# Minibinder interface with a TerB family tellurite resistance protein

The target is a TerB family tellurite resistance protein from Campylobacterales.

Target sequence: MIKKIRRKIKKVFRELLLYHHSSLEYRAKVLTLVVGVNQEIRPCEKELLYAIACEIYDNDEERAEILVEAVMEYFDKIISDNGLNFDHLVFQIEKETKAVKRFSDKINIDALNKFQSCIDNEEDRVYQQRVIAYLASLKEKYGSV

Starting binder sequence: SLEAIFAEALKKANPIQRRALKALERIFEKIQEQIRETGEIPQKNYEMLQEMEALFDDAMAGEEGNEEAWKKLLRFSVKKGKENLGLDLEPLLN

Computed backbone of the complex, before any changes:
């Protein structure tokens, strides 16, 4: 089997594996921006994260758990100032939404709005609403629909 | 395209390599179909692809004619192709 053929088949593997990984990571970033905006993730929000993740992945519980874990990891980095802050996350999301056509479809505004029911504090609710509105504008700007 | 890549690969493949590569092509095609239909790769199919890649690396790292490594890839692909994707690849085991 020649080196060129090996490389081409390896590229197909990498593209599929990266598709899976990058899709999950992008969804985790979007969710983290919403649930992490007020520097806490409420128990209600965590329950909704799991429910939304199960809906996304058609009740693939293992993949839903991996998504929720990724959200918690991004949040922990932001809270601990460990190589990620909120502005970095915004920049990454905008860059990736612009660069990868299919990603705008992964912003589900209706699902994100469900987190609003977890927040009693008006200031916190308004701040999260502004983040959701920003994501909606991003979806409109780079979406094909 | 998958067809072009695998057509080229099959020209130089020995019998066991040919069967393993056909199984691999069928699995890639089905997963690409899933992506077109759902926009996602299920977790079990991601894990299958990771193991298939490891087995492919082993098969390609050996000397040409490393029959055991290619057989492992073939058997795994036939089993998981059926379990995860509903593909009937058992004829390739002959």

All structures and binding outcomes here are computer predictions, not measurements.

## Binder helices 1 to 3

The first mutant combines K12E in binder helix 1 with E51T in helix 3, and is predicted to be neutral. Binder K12 has no stable partner, whereas the new glutamate rests against target M1. Position 51 stays clear of the target with either side chain. The starting design remains the parent, the best design so far and the basis for the next mutant.

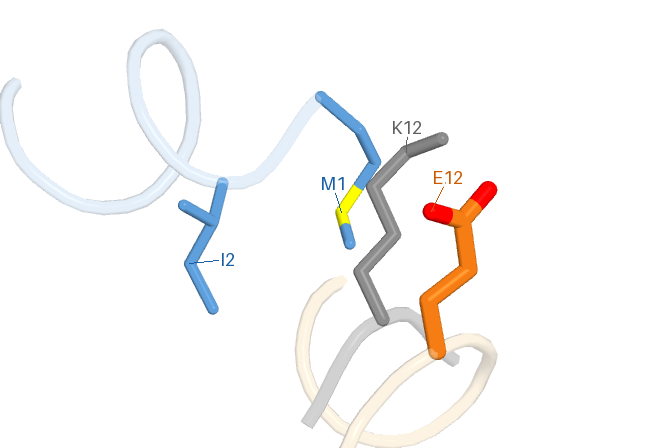
K12E beside target M1 and I2, with the old side chain in gray, the new one in orange and target residues in blue. Only one of the repeated predictions is pictured each time, with dashes for its possible hydrogen bonds; the discussion ignores those that don't recur across predictions.

Q32Y in helix 2, together with E47R in helix 3, is predicted to strengthen binding. Binder Q32 only grazes target L16, while the tyrosine ring covers both V12 and L16. Binder E47 sits close to target E62, pairing two negative charges, and arginine turns that repulsion into a salt bridge. Either change could plausibly help, and both pass into the new parent.

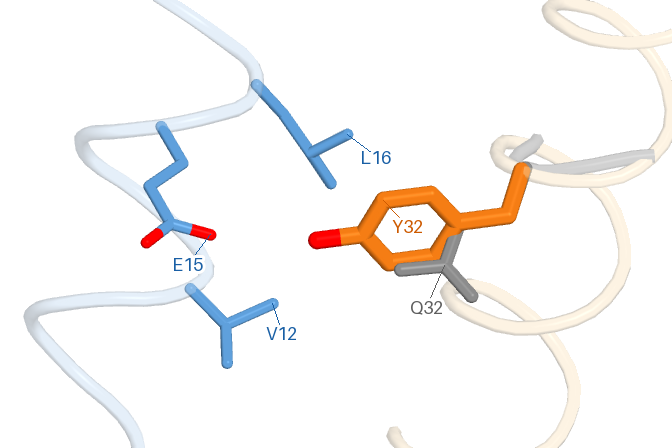
Q32Y with target V12, E15 and L16.

Reverting one of them with Y32Q scores level with the parent. The glutamine gives up the packing against target V12 and again only brushes L16, at no evident cost. This points to R47 as the main source of the preceding gain. The parent keeps Y32.

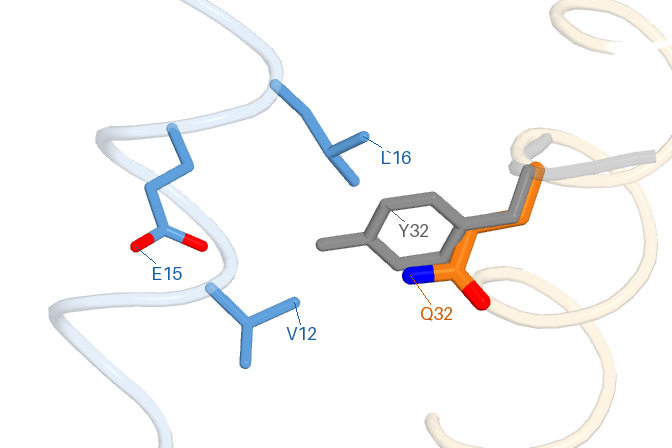
Y32Q with target V12, E15 and L16.

## The loop after helix 2 and the start of helix 3

A mutant carrying E40A and I41Q in the loop and D57K in helix 3 scores far below the parent, and yields no reliable bound structure. In the parent, binder E40 forms salt bridges with target R27, R63 and K106, and I41 lies against target L16, Y19 and H20. Binder D57 pairs with target R6 and K10. The swaps remove an acid from one basic patch, make a hydrophobic contact polar and bring a positive charge to another basic patch. Their individual costs cannot be separated.

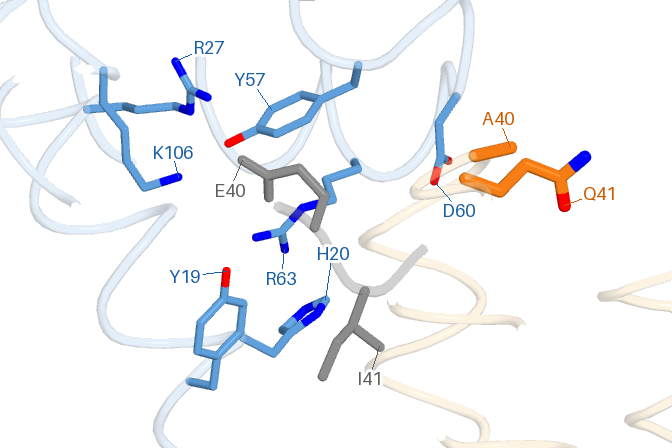
E40A and I41Q, overlaid on the parent's pose, with target Y19, H20, R27, Y57, D60, R63 and K106.

Y46H, in helix 3, is predicted to weaken binding sharply. Histidine touches target L17 and H20 just as tyrosine does, but its neighbors lose packing: binder E40 with target Y57, I41 with H20, and Q43 with I66. Binder Y32 gains a hydrogen bond to target E15. A more polar ring may unsettle this region, although the contacts hardly account for so large a drop.

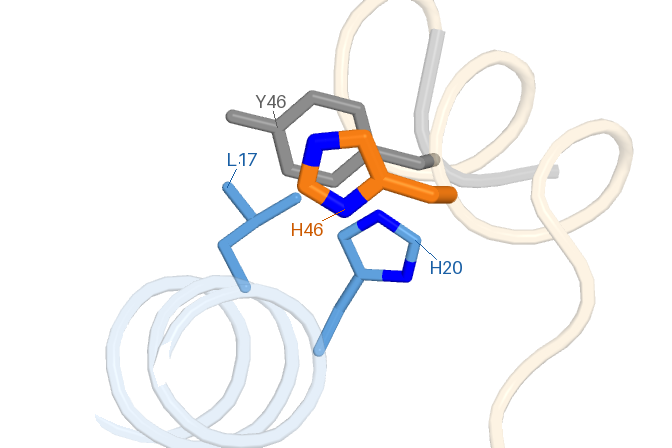
Y46H with target L17 and H20.

R47F also scores far below the parent. Phenylalanine still reaches target E62 but cannot form the salt bridge, and a nonpolar ring is probably a poor neighbor for a carboxylate. New hydrogen bonds, from binder Y32 to target E15 and between binder I41 and target R63, do not compensate.

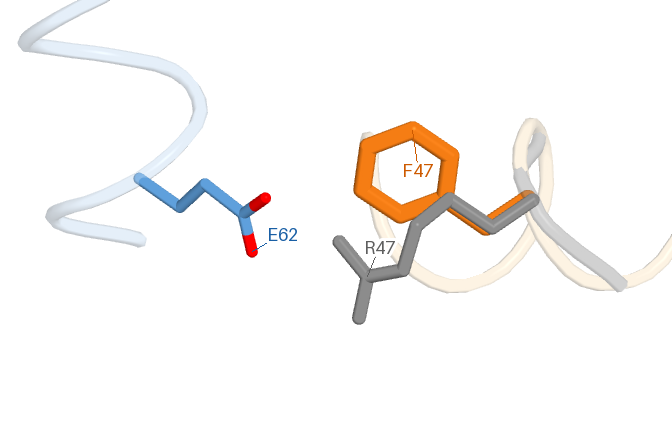
R47F with target E62.

Y46A is predicted to be beneficial. Alanine keeps the contact with target H20 and lets go of L17, which binder L49 and Q50 now pack against instead. The design improves even though binder E40 loses its salt bridge to target R63. Since both tyrosine and histidine fare worse here, a likely explanation is that removing the ring lets helix 3 settle against the target. This mutant becomes the parent.

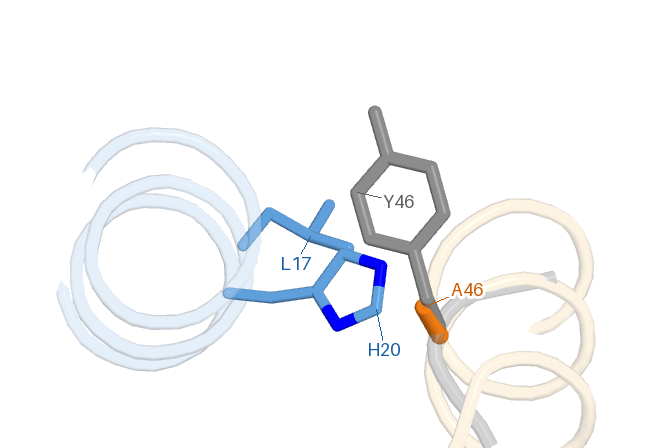
Y46A with target L17 and H20.

## Helices 1, 2 and 4 and the loop

K79R, in binder helix 4, leaves predicted binding essentially unchanged. The swap preserves the charge, and neither side chain makes lasting contact with the target. It is not retained.

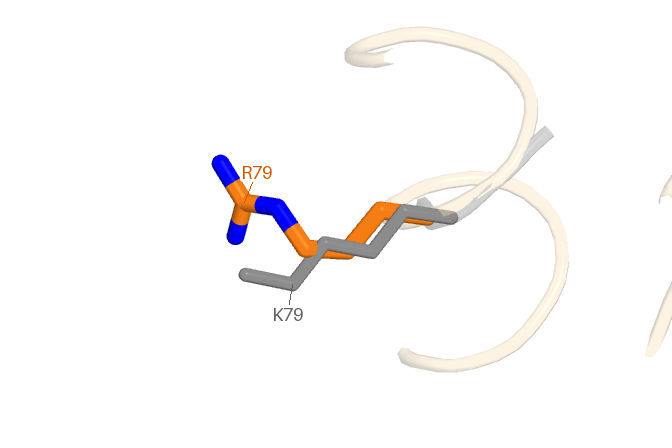
K79R, with no target residue near enough to be drawn.

The loop swaps E40D and P42A are together predicted to be strongly deleterious. In the parent, binder E40 bridges to target R27 and K106 and leans on Y57. Aspartate has the same charge but is one methylene shorter, and it only skims target Y19, H20, S23 and R27. Alanine loses the faint contact of P42 with target H20 and D60. Insufficient reach is a plausible cause, but removing the proline may also loosen the loop.

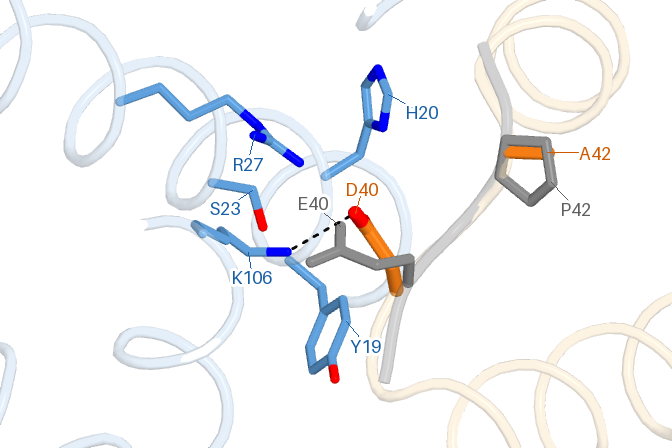
E40D and P42A, with the parent overlaid on the new pose, beside target Y19, H20, S23, R27 and K106.

K12Q with K30R scores about the same as the parent. Binder position 12 shifts from target M1 to I2, and position 30 in helix 2 stays out of the interface. Neither swap is kept.

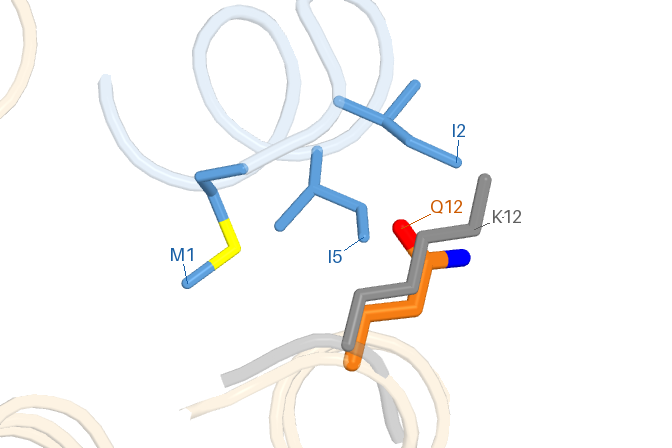
K12Q with target M1, I2 and I5.

Combining K12Q with Y32F and K82R is likewise predicted to be neutral. Binder Q12 only lightly meets target M1 and I2, and position 82 in helix 4 has no partner before or after. Phenylalanine covers target V12 and L16 as tyrosine does, suggesting that the hydroxyl is dispensable. The parent is unchanged.

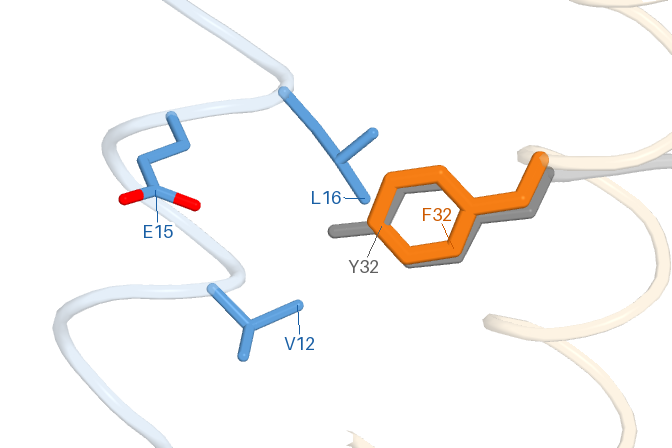
Y32F with target V12, E15 and L16.

On its own, K12Q scores on a par with the parent and is not adopted. Glutamine takes over the lysine's contact with target M1, and binder G39 gains a backbone hydrogen bond to target K106. Position 12 appears indifferent to charge, as might be expected beside a probably flexible chain end.

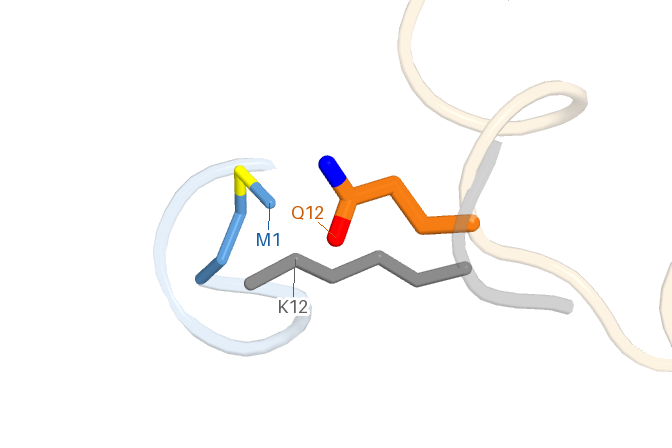
K12Q with target M1.

## Helices 2 and 3 and their flanking segments

Restoring the starting residues with A46Y and R47E is predicted to weaken binding greatly. The tyrosine reclaims target L17 from binder L49 and Q50, and the glutamate again faces the like charge of target E62. Binder E40 recovers its salt bridge to target R63 and binder K12 reaches target I2, but these do not offset the loss. The result agrees with the earlier gains at both positions.

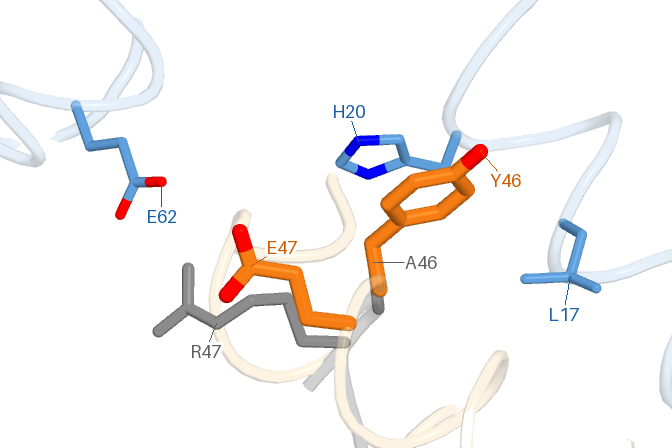
A46Y and R47E with target L17, H20 and E62.

The triple mutant K12Q, I35A and G65P scores above the parent. Binder Q12 moves from target M1 to I2. In helix 2, A35 keeps the isoleucine's packing against target Y19 and adds a backbone hydrogen bond to it. Position 65, in a later loop, touches the target as neither glycine nor proline.

Nearby contacts rearrange. Binder G39 trades its backbone hydrogen bond to target Y19 for one to K106, and E40 regains target R63. Binder Q43 packs against target H20 while releasing D60 and I66. Because K12Q alone is neutral, the gain probably comes from a closer approach at A35, a stiffer loop at P65, or both. All three swaps enter the new parent.

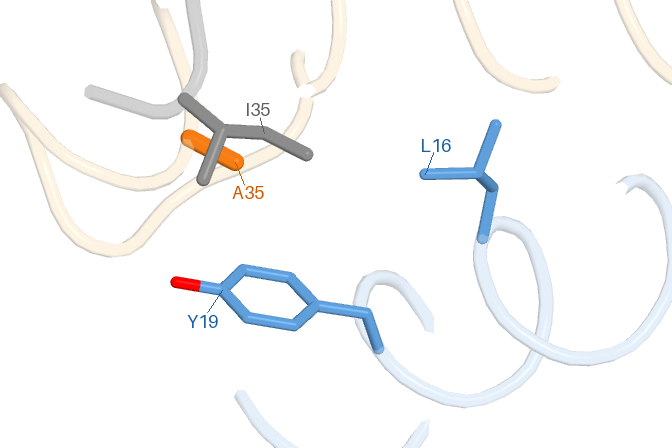
I35A with target L16 and Y19.

E40W, R47Y and E53D together are predicted to be highly deleterious, and no dependable binding pose emerges. Each alters a salt-bridging residue: binder E40 pairs with target R27, R63 and K106, R47 with target E62, and E53 with target K10. Aromatic rings cannot replace those charges, and the shorter aspartate may also lose the packing of E53 against target F13. No single swap can be blamed.

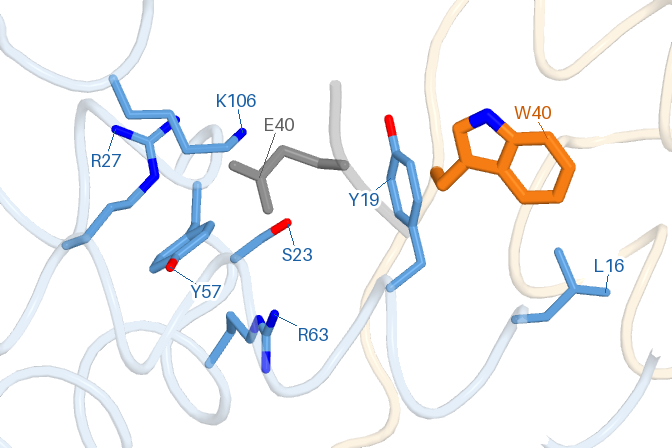
E40W, overlaid on the parent's pose, with target L16, Y19, S23, R27, Y57, R63 and K106.

A mutant with I5D, F28M and D57E scores close to the parent and is set aside. Aspartate at binder position 5 keeps only a glancing contact with target K8. Methionine covers target V12, F13 and L16 as phenylalanine does, so a flexible hydrophobic chain seems adequate there. The longer E57 holds target K10 and also reaches R6, while binder E53 and F56 lose contact with K10. Gains and losses may cancel.

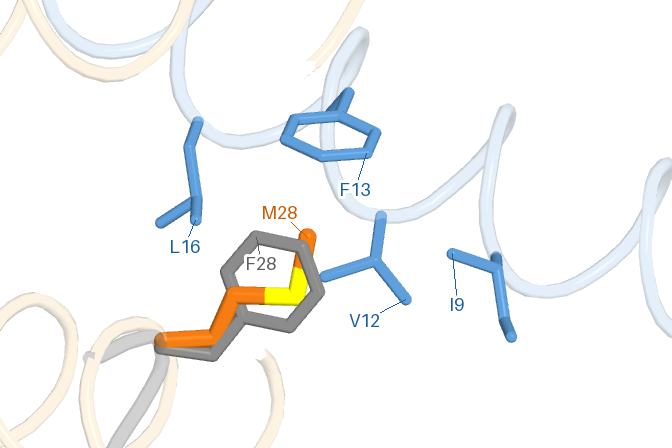
F28M with target I9, V12, F13 and L16.

## The binder surface facing target H20 and E62

Q43E with A46Q scores far below the parent. Binder Q43 hydrogen-bonds to target H20 and R63 and packs against E62, whereas the glutamate holds no stable contact, perhaps because E62 repels it. Q46 adds a hydrogen bond to target H20, and binder G39 finds target S23. However, binder I41 loses its hold on H20 and E40 loses target K106. Crowding at position 46 would fit the earlier results, but either swap could be responsible.

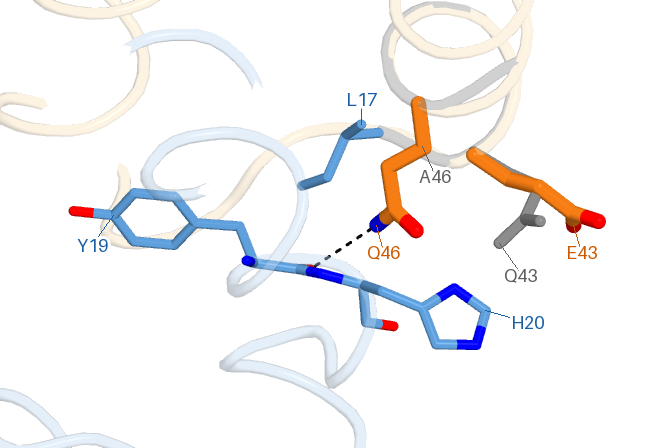
Q43E and A46Q, with the parent overlaid on the new pose, beside target L17, Y19 and H20.

R47E alone is predicted to weaken binding. The salt bridge to target E62 gives way to a like-charge pair while other contacts hold, which isolates the value of the arginine. The drop is smaller than that for phenylalanine in an earlier parent, so repulsion is probably not the only consideration at this position.

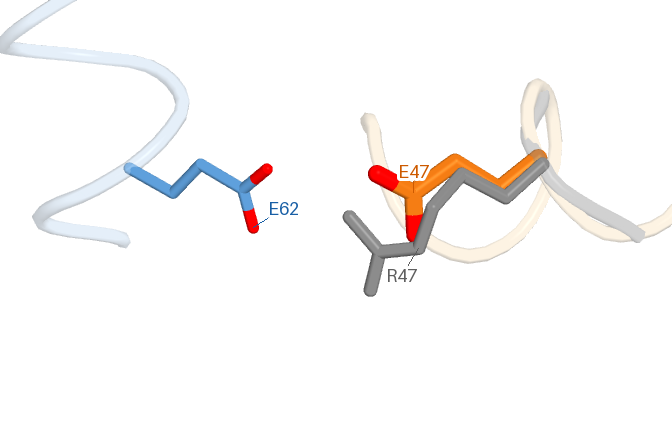
R47E with target E62.

I41Q with Q50L is predicted to be strongly deleterious. Binder Q41 keeps its contacts with target Y19 and H20, including the backbone hydrogen bond, but loses L16. Leucine at position 50 meets target L17 as glutamine does. Binder Y32 also slips off target V12, and A35 and G39 lose their backbone hydrogen bonds to target Y19 and K106. The polar side chain at 41 is the likelier cause, although it is never tested alone.

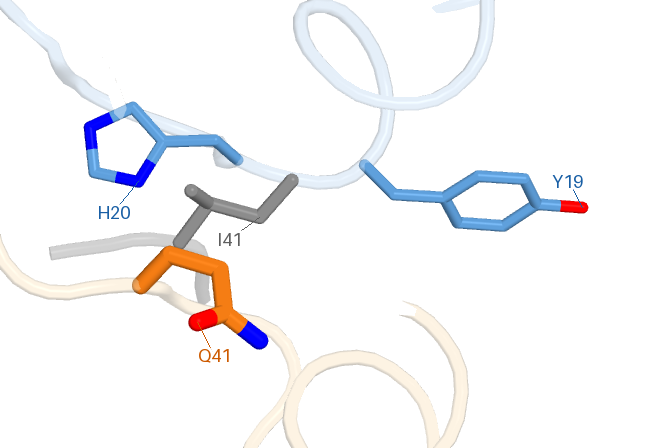
I41Q, with the parent overlaid on the new pose, beside target Y19 and H20.

## The complete interface

The best design carries K12Q, Q32Y, I35A, Y46A, E47R and G65P. It scores far above the starting binder, and its interface is predicted with confidence.

Final binder sequence: SLEAIFAEALKQANPIQRRALKALERIFEKIYEQARETGEIPQKNARMLQEMEALFDDAMAGEEPNEEAWKKLLRFSVKKGKENLGLDLEPLLN

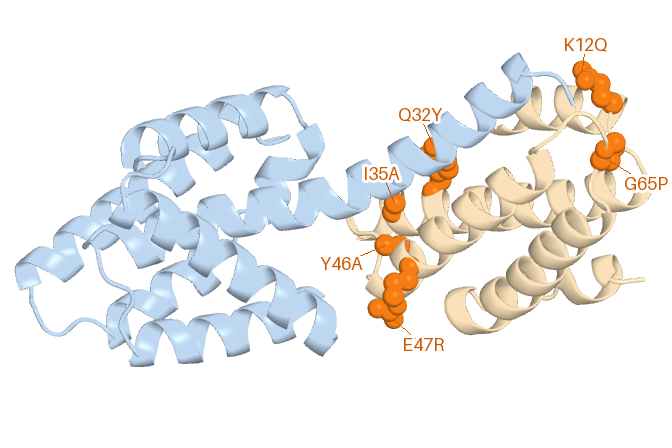
The final complex, with the target in pale blue, the binder in pale orange and side chains that differ from the start as orange spheres.

The predictions favor a hydrophobic face against target I9, V12, F13, L16 and L17. Binder F6, L24, F28, I31, L49, M52 and F56 supply it, though of these only F28 is varied, and it appears to accept methionine. Binder positions 12 and 32 tolerate several side chains.

The clearest predicted preferences are arginine at binder position 47, opposite target E62, and alanine at 46, beside target H20. Results from combined swaps also favor a glutamate at 40 that reaches target R27, R63 and K106, a hydrophobic side chain at 41 against target L16 and Y19, and an uncharged glutamine at 43. They are consistent with keeping acids at 53 and 57 near target K10, and they support A35 and P65 without separating the two.

The changes to avoid, on these predictions, are an acid or aromatic ring at binder position 47, a ring at 46, and probably any shortening or loss of the acid at 40, a polar side chain at 41 or a negative charge at 43.